Changing a nanobody against an Actinomycetota protein

The starting design is a 121-residue nanobody that sits against a largely helical face of its target, an unannotated protein from Actinomycetota, or possibly one domain of it. All structures and outcomes here are computed predictions that no experiment has checked.

Target sequence: MPGWRPLFVTDDEGTAGTLGDVASLRLFARAREIAGTGAADVPGATVDEVVAEAVRRFGPDFAELLASCRIWLNGEAVSGSTAVTDKDEVAVLPPVSGGCR

Starting design: EVQLVESGGGLVQPGGSLRLSCAASGSIDNILQHAWYRQAPGKGRELVAGIRSNGRTTYADSVKGRFTISRDNAKNTLYLQMNSLRPEDTAVYYCAFLVRDDVTHRFYYYWGQGTLVTVSS

Here is the predicted structure of the unmutated complex.
Amino acid sequence: MPGWRPLFVTDDEGTAGTLGDVASLRLFARAREIAGTGAADVPGATVDEVVAEAVRRFGPDFAELLASCRIWLNGEAVSGSTAVTDKDEVAVLPPVSGGCR
Amino acid sequence: EVQLVESGGGLVQPGGSLRLSCAASGSIDNILQHAWYRQAPGKGRELVAGIRSNGRTTYADSVKGRFTISRDNAKNTLYLQMNSLRPEDTAVYYCAFLVRDDVTHRFYYYWGQGTLVTVSS
């Protein structure tokens, strides 16, 4: 949604999975366009948490794209419950576009 | 397929309260985030409140202290208690769920149809 403004949203305290670590998030193709960047440092203890934080940061258009995306951890498909550290790279990979016709 | 239906919107005077509900169809596993968004006329959709599976809540600065997000897992229902309503809160309110599919490992974001809240004298 072009009209969505990035907002700094202040968290209210709940139980946070804060590990002091941030994962490297890599964004390709349409995901990169929506996010306005190809890379970000995103906190999260699992792939699920990294994805949820990316949705909060990049907004609803990013969230809607996810259904067509693969999520890789260090180049491999993984379950969202997989643990993530600051040495890990999480990639958001939209499908290959139709290409040349 | 997940279907979300909002209710509880309406016309209310400034300073009043409303409680929005969002019911989800069926049994839904692996909900990572429940959220409320709103869209005022001519504006983009903005996050109002979210609650993650670990219980962490997030609120937009403009609603902190006035709105409370909660959920009832037994009823598959998400709530937004809105107190001290202001004309600026006038918008269509949407619930949204972020869900992971354990078979495909994909993430889906589901939206409700929206419920209108009008705050006017």
């Amino acid at each position: 949604m072009p009209g969505w403004r990035p907002l700094f949203v202040t968290d209210d305290e709940g139980t946070a999975g804060t590990l002091g670590d941030v994962a490297s998030l890599r964004l390709f193709a349409r995901a990169r366009e929506i996010a306005g960047t190809g890379a970000a440092d995103v906190p999260g203890a699992t792939v699920d948490e990294v994805v949820a934080e990316a949705v909060r940061r990049f907004g609803p258009d990013f969230a809607e794209l996810l259904a067509s995306c693969r999520i890789w951890l260090n180049g491999e498909a993984v379950s969202g419950s997989t643990a993530v550290t600051d040495k890990d790279e999480v990639a958001v990979l939209p499908p290959v576009s139709g290409g040349c016709r | 397929e997940v279907q979300l239906v909002e209710s509880g919107g309406g016309l209310v005077q400034p300073g009043g309260s409303l409680r929005l509900s969002c019911a989800a169809s069926g049994s839904i596993d692996n909900i990572l985030q429940h959220a409320w968004y709103r869209q005022a006329p001519g504006k983009g959709r903005e996050l109002v409140a979210g609650i993650r599976s670990n219980g962490r809540t997030t609120y937009a600065d403009s609603v902190k202290g006035r709105f409370t997000i909660s959920r009832d897992n037994a009823k598959n229902t998400l709530y937004l208690q809105m107190n001290s309503l202001r004309p600026e809160d006038t918008a269509v309110y949407y619930c949204a769920f972020l869900v992971r599919d354990d078979v495909t490992h994909r993430f889906y974001y589901y939206w409700g149809q929206g419920t209108l809240v009008t705050v006017s004298s």

Numbering runs sequentially along each chain, without an antibody scheme. The binder's CDR3 loop lies across the target's Asp48, Val51, Val55, Leu66 and Ala67. CDR1 also reaches Asp48, CDR2 meets Ala52 and Glu53, and the framework residues Tyr37 and Trp111 rest on the target's Pro60. Each trial changes the current lead, meaning the best design so far, and is compared with it.

1. L32F+Y109G enlarges the binder's Leu32, which rests on the target's Asp48, and strips the side chain from its Tyr109, which covers the target's Val55 and Ala63. Is this variant a weaker or stronger partner? Much weaker, the prediction says, and the starting design stays. No reliable binding arrangement emerges. Glycine may leave a gap, or phenylalanine may crowd its neighbours, but the pair cannot be separated.

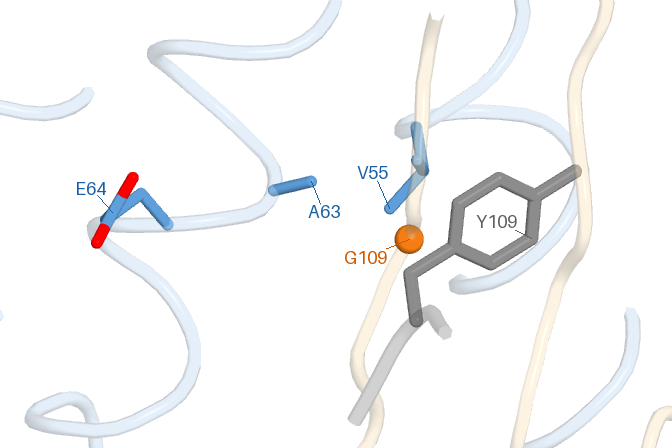
Y109G is shown by the target's Val55, Ala63 and Glu64, with the old side chain gray, the new one orange and target residues blue. In every panel, a dashed line is a polar contact in that particular model; the description keeps to bonds found in a majority of the models.

2. F107Y adds a hydroxyl to the binder's Phe107, which lies against the target's Asp48, Val51, Leu66 and Ile71 and bonds backbone to backbone with Ala67. What is the predicted consequence for binding? A large improvement, and the change is carried forward. Tyr107 keeps all those contacts and adds a hydrogen bond to Asp48. It probably suits a site that is hydrophobic but has an acidic edge.

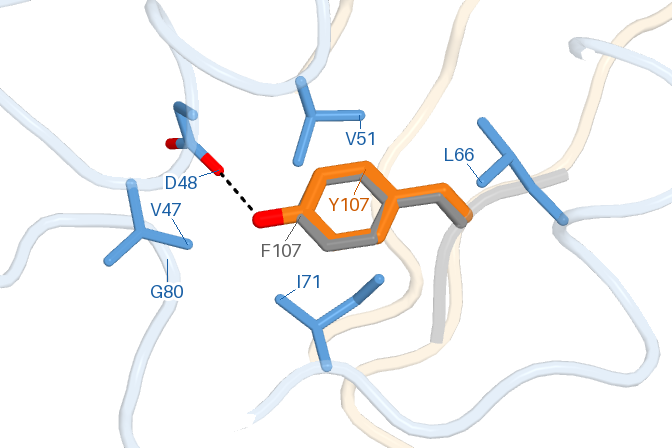
F107Y is shown among the target's Asp48, Val51, Leu66 and Ile71.

3. R56Y replaces the binder's own Arg56, a CDR2 residue with no lasting target contact. Would it hurt the binder's grip? Yes, predicted binding weakens, so the change is dropped. Tyr56 reaches the target's Glu13, Gly14 and Thr15, while the binder's Arg106 loses its hydrogen bond to the target's Ala67 backbone. Contact gained at the margin may come at a cost elsewhere.

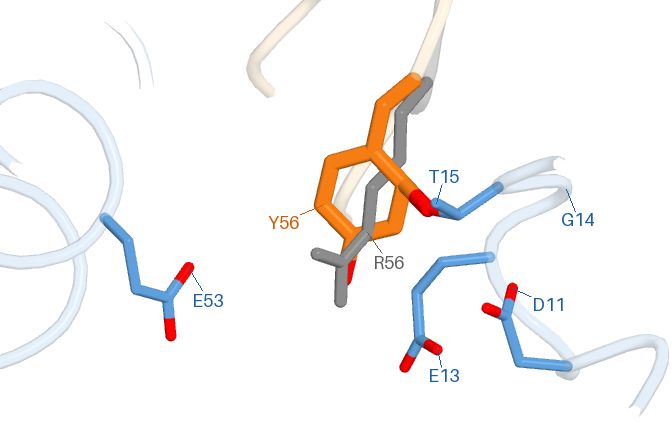
R56Y is shown near the target's Glu13, Gly14 and Thr15.

4. Y107V puts a short, branched side chain in place of the binder's Tyr107, which bonds to the target's Asp48 and covers Val51, Leu66 and Ile71. Is the variant a weaker or stronger partner? Far weaker, by prediction, and the current lead stands. The binder finds no dependable placement. Valine likely falls short of filling the site, and it has no hydroxyl to offer Asp48.

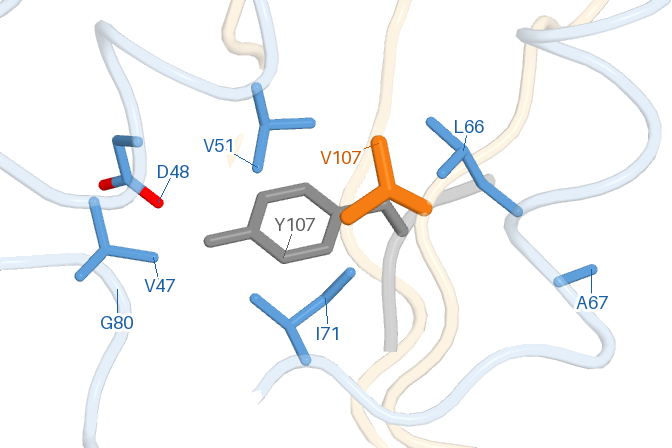
Y107V is laid onto the earlier design's pose, beside the target's Asp48, Val51, Leu66 and Ile71.

5. Y107F+Y108F removes the hydroxyls from the binder's Tyr107, bonded to the target's Asp48, and Tyr108, resting on the target's Ala67. What follows for predicted binding? A steep decline, with no trustworthy pose, and neither change is kept. Undoing trial 2 probably explains much of it. The Tyr108 hydroxyl may matter too, though its contact with Ala67 does not show why.

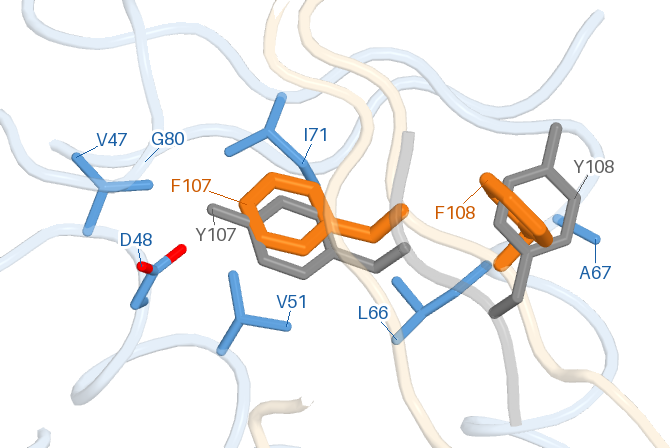
Y107F+Y108F is shown with the target's Asp48, Val51, Leu66 and Ala67.

6. R52Q+Y109F alters the binder's Arg52, which touches the target's Ala52 and pairs with Glu53 but lies near the target's positive Arg56. It also alters the binder's Tyr109, on the target's Val55 and Ala63. Would this hurt the grip? No, predicted binding improves, and both changes enter the current lead. Gln52 only grazes the target, Phe109 settles on Pro60, Ala63 and Glu64, and the binder's Gln33 gains a hydrogen bond to the target's Ala52 backbone. Relief of charge repulsion or a better-seated ring could be responsible.

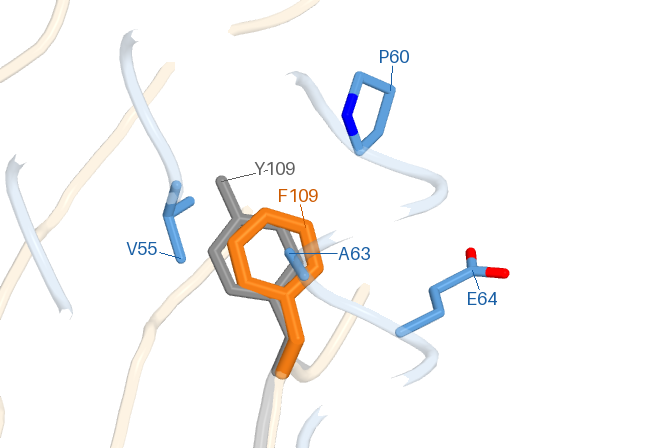
Y109F is shown against the target's Val55, Pro60, Ala63 and Glu64.

7. Y59F+Y107R changes the binder's Tyr59, which just brushes the target's Val9 and Thr10, and its Tyr107, seated among the target's Asp48, Val51, Leu66 and Ile71. Is this a weaker or stronger partner? Much weaker in the prediction, so it is set aside. No credible complex results. Arginine could in principle pair with Asp48, but its charge probably suits the hydrophobic neighbours poorly. The share due to Y59F is unknown.

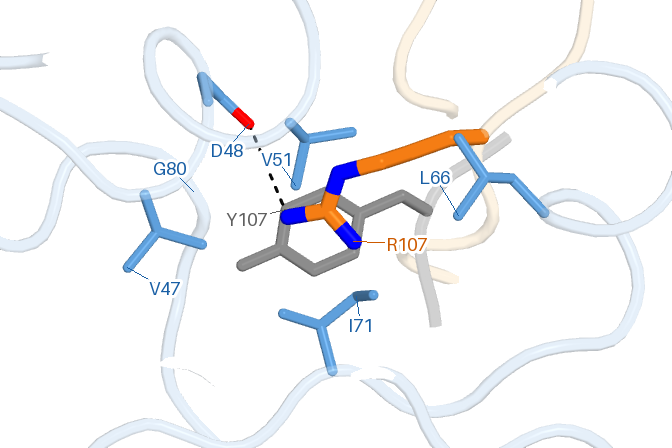
Y107R is shown among the target's Asp48, Val51, Leu66 and Ile71.

8. T58E+Y107V makes the binder's Thr58, which leans on the target's Arg56, acidic, and shortens Tyr107 at its site by the target's Asp48. What is the expected effect on binding? A large decline, leaving the current lead in place. The binder shifts, and its Trp111 leaves the target's Pro60. Glu58 forms a salt bridge with Arg56 but sits near the target's like-charged Glu53. Val107 keeps Val51, Leu66 and the Ala67 backbone bond while losing Asp48 and Ile71. Given trial 4, valine is the likelier cause.

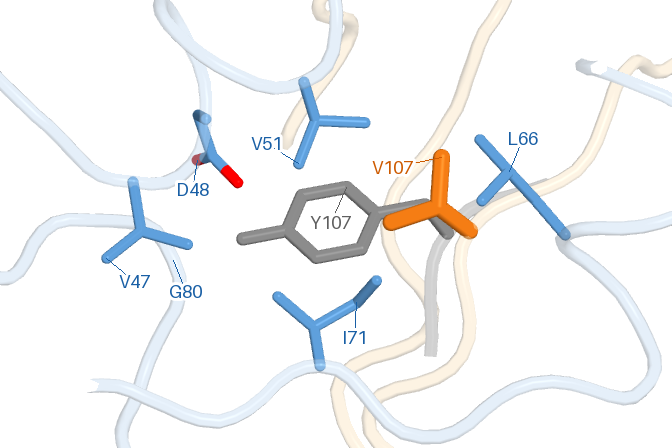
Y107V is shown with the target's Asp48, Val51, Leu66 and Ile71.

9. R100K swaps one positive residue for another at the binder's Arg100, which lies on the target's Asp48 and Gly80 and forms a salt bridge with Asp48. Would it hurt the grip? Yes, binding is predicted to weaken, and arginine stays. Lys100 preserves the salt bridge but not the packing, and the binder's Arg106 loses a hydrogen bond to the target's Ser68 backbone. Arginine's broad, flat tip seems to supply more than charge.

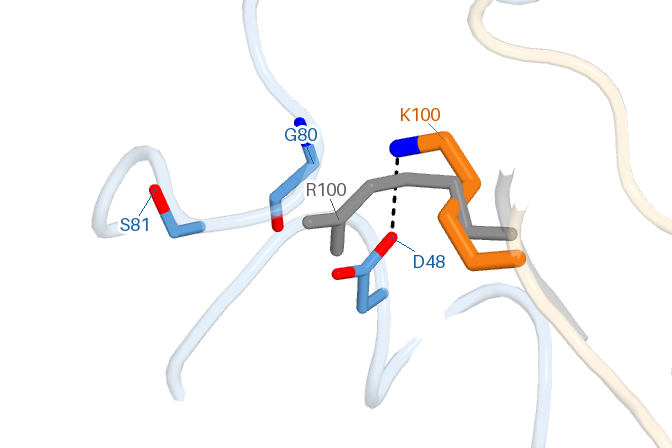
R100K is shown beside the target's Asp48, Gly80 and Ser81.

10. Q33W+T58D replaces the binder's Gln33, hydrogen-bonded to the target's Ala52 backbone, and its Thr58, against the target's Arg56. Is the variant a weaker or stronger partner? Stronger, according to the prediction, and it becomes the current lead. The pose moves, both new residues lie against Arg56, and Asp58 forms a salt bridge with it. The binder's Gln52 also gains a hydrogen bond to the target's Glu53. An aromatic ring and an acid are natural partners for arginine, though neither change can claim the gain alone.

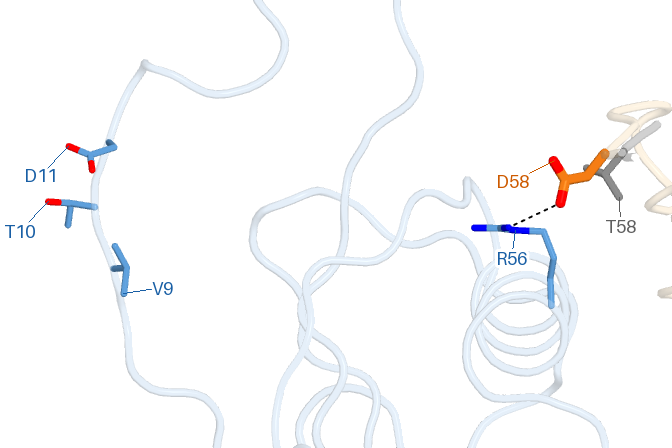
T58D is shown with the target's Arg56, Val9, Thr10 and Asp11.

11. L32V+L98F shrinks the binder's Leu32, on the target's Asp48, and enlarges its Leu98, on the target's Ala52 and Val55. What happens to computed binding? It falls sharply, and both leucines stay. Val32 still touches Asp48, Phe98 spreads over Val51, Val55, Ala63 and Leu66, and the binder's His105 reaches the target's Ser79. However, the binder's Tyr107 loses Leu66. The new ring may compete for that surface, though L32V could also contribute.

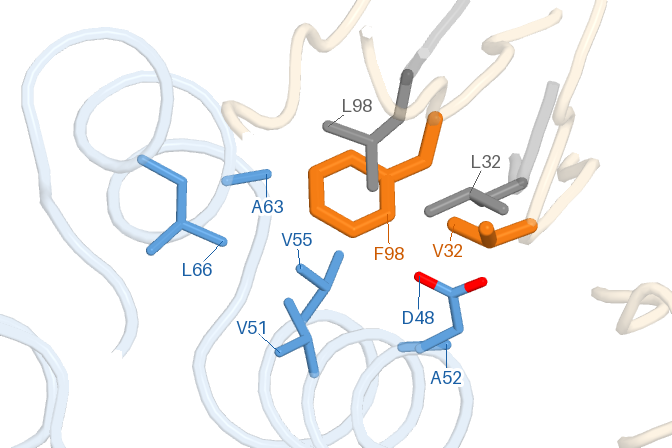
L32V+L98F is shown with the target's Asp48, Val51, Ala52, Val55, Ala63 and Leu66.

12. R106K replaces the binder's Arg106, which hydrogen-bonds to the target's backbone at Ala67 and Ser68. Would it hurt the grip? No, predicted binding holds about steady, and the current lead is unchanged. Lys106 bonds to the backbone of the target's Cys69 instead. Either long, positive side chain seems able to find a backbone partner along this stretch.

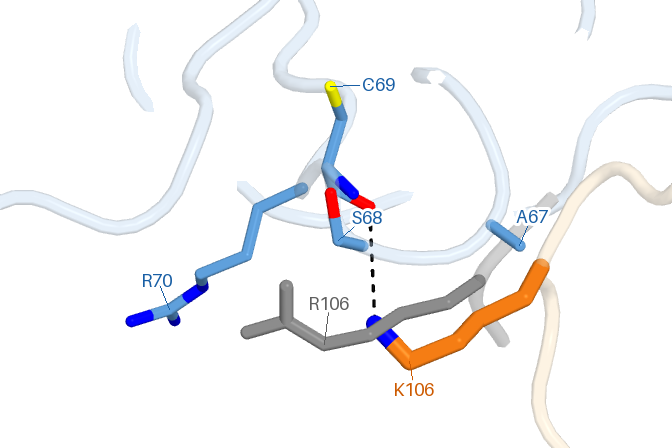
R106K is shown along the target's Ala67, Ser68, Cys69 and Arg70.

13. D58L+R100K changes two binder residues that make salt bridges: Asp58, with the target's Arg56, and Arg100, with the target's Asp48. Is this a weaker or stronger partner? Far weaker, as modelled, and it is discarded. The binder repositions, and Leu58 touches Arg56 without any charge pairing. Lys100 again keeps only its salt bridge, and the binder's Arg106 loses the target's Ser68. Losing the acid plausibly adds to the cost seen in trial 9.

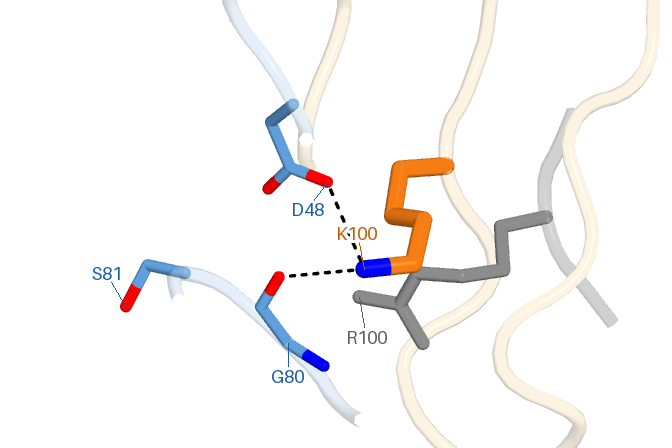
R100K is shown near the target's Asp48, Gly80 and Ser81.

14. L98H+Y107H puts histidines at the binder's Leu98, on the target's Ala52 and Val55, and at Tyr107, which spans the target's Asp48, Val51, Leu66 and Ile71. What is the predicted consequence? A large decline, so neither is kept. His98 adds Val51, but His107 no longer reaches Asp48 or Ile71. The binder's Phe109 trades the target's Pro60 for Val55, and its Arg106 loses Ser68. These small polar rings probably fit the hydrophobic surface poorly.

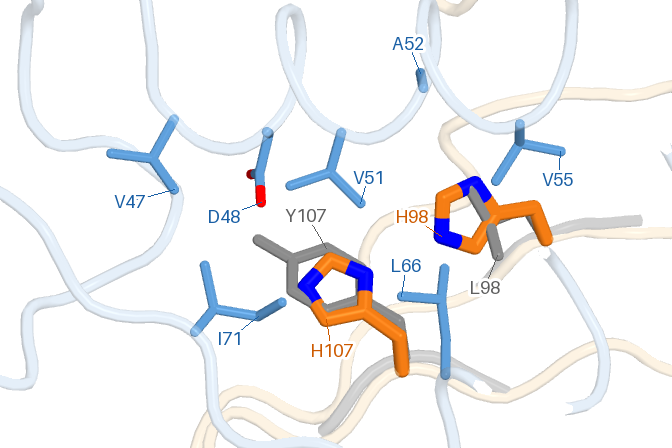
L98H+Y107H is shown with the target's Asp48, Val51, Ala52, Val55, Leu66 and Ile71.

15. W33L+R106T shortens the binder's Trp33, on the target's Arg56, and its Arg106, bonded to the target's Ala67 and Ser68 backbone. Would this hurt the grip? Yes, predicted binding weakens greatly, and the current lead stands. Leu33 merely skims the target's Val55, while Thr106 touches Ala67 without those bonds. The binder's Leu32 gains Val51, and its Phe109 slides from Pro60 and Glu64 onto Val55. Both replacements may be too short for their jobs.

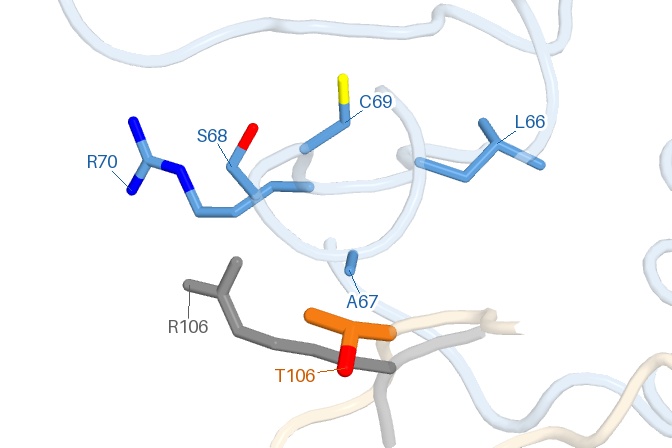
R106T is shown beside the target's Ala67, Ser68 and Cys69.

16. Y107M puts a flexible hydrophobic chain in place of the binder's Tyr107, with its contacts to the target's Asp48, Val51, Leu66 and Ile71. Is the variant a weaker or stronger partner? Weaker, the prediction suggests, and tyrosine stays. Met107 retains Val51, Leu66 and the Ala67 backbone bond but misses Asp48 and Ile71. The binder's Leu98 picks up Leu66, and its Arg106 loses Ser68. Hydrophobic bulk apparently does only part of tyrosine's work.

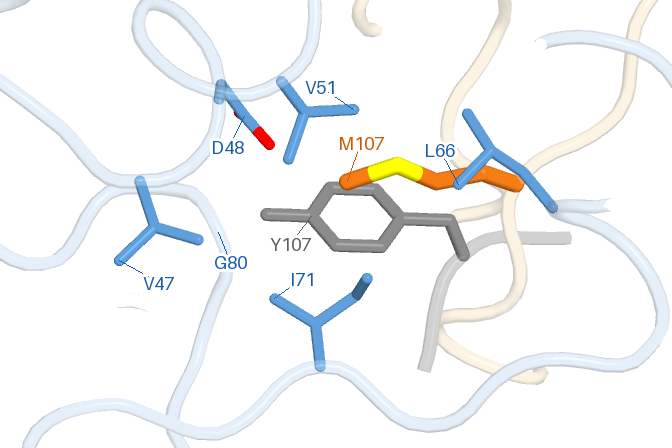
Y107M is shown among the target's Asp48, Val51, Leu66 and Ile71.

17. L98R+F109M changes the binder's Leu98, on the target's Ala52 and Val55, and its Phe109, on the target's Pro60, Ala63 and Glu64. What is the expected effect on binding? A severe decline, and both changes are dropped. The complex cannot be modelled with confidence. A charge against nonpolar residues is likely costly, and methionine lacks the flat ring, but their separate effects are unknown.

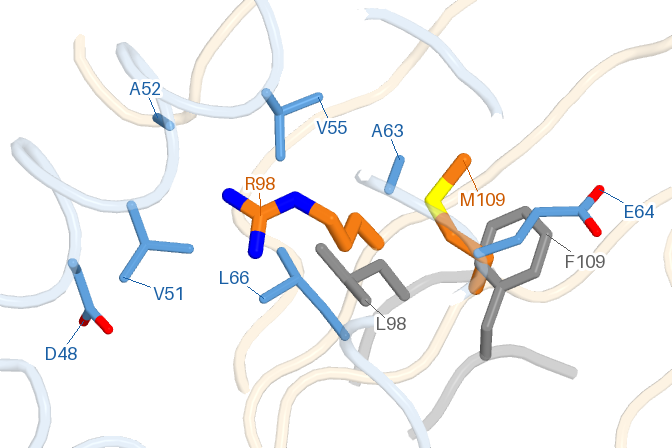
L98R+F109M is shown with the target's Ala52, Val55, Ala63 and Glu64.

The best design overall comes from trial 10 and carries Q33W+R52Q+T58D+F107Y+Y109F. It is predicted to bind far better than the starting design, and its interface is modelled with confidence.

Final design: EVQLVESGGGLVQPGGSLRLSCAASGSIDNILWHAWYRQAPGKGRELVAGIQSNGRTDYADSVKGRFTISRDNAKNTLYLQMNSLRPEDTAVYYCAFLVRDDVTHRYYFYWGQGTLVTVSS

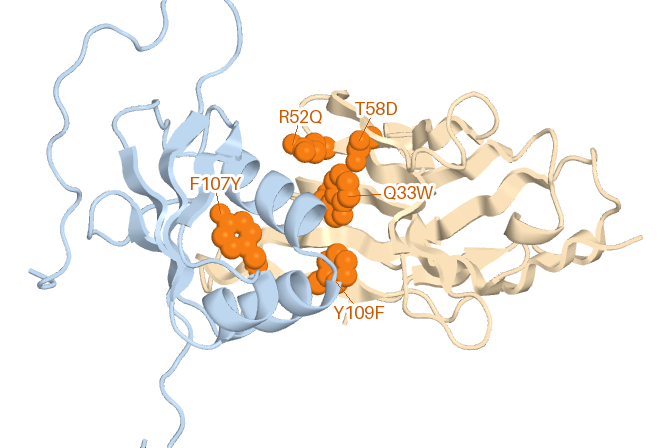
The final complex is shown with the target pale blue, the binder pale orange and the side chains that differ from the start as orange spheres.

The predictions most clearly favor tyrosine at binder position 107, where it covers the target's Val51, Leu66 and Ile71 and hydrogen-bonds to Asp48. They also favor arginine at binder position 100, giving Asp48 both packing and charge. At binder position 106, either arginine or lysine can reach the target's backbone.

With less certainty, since these changes came in pairs, they favor tryptophan at binder position 33 and aspartate at 58 around the target's Arg56, and neutral glutamine at 52 beside the target's Glu53. The binder's Leu98 suits the target's Ala52 and Val55, while its Phe109, Tyr37 and Trp111 cover the area around Pro60.

The predictions weigh against losing the ring or hydroxyl at binder position 107, lysine at 100 and tyrosine at 56. Bulky, polar or charged residues at 98, and non-aromatic ones at 109, also fare poorly, though only tested alongside other changes. Extra contacts are no guarantee of better predicted binding when existing ones are lost.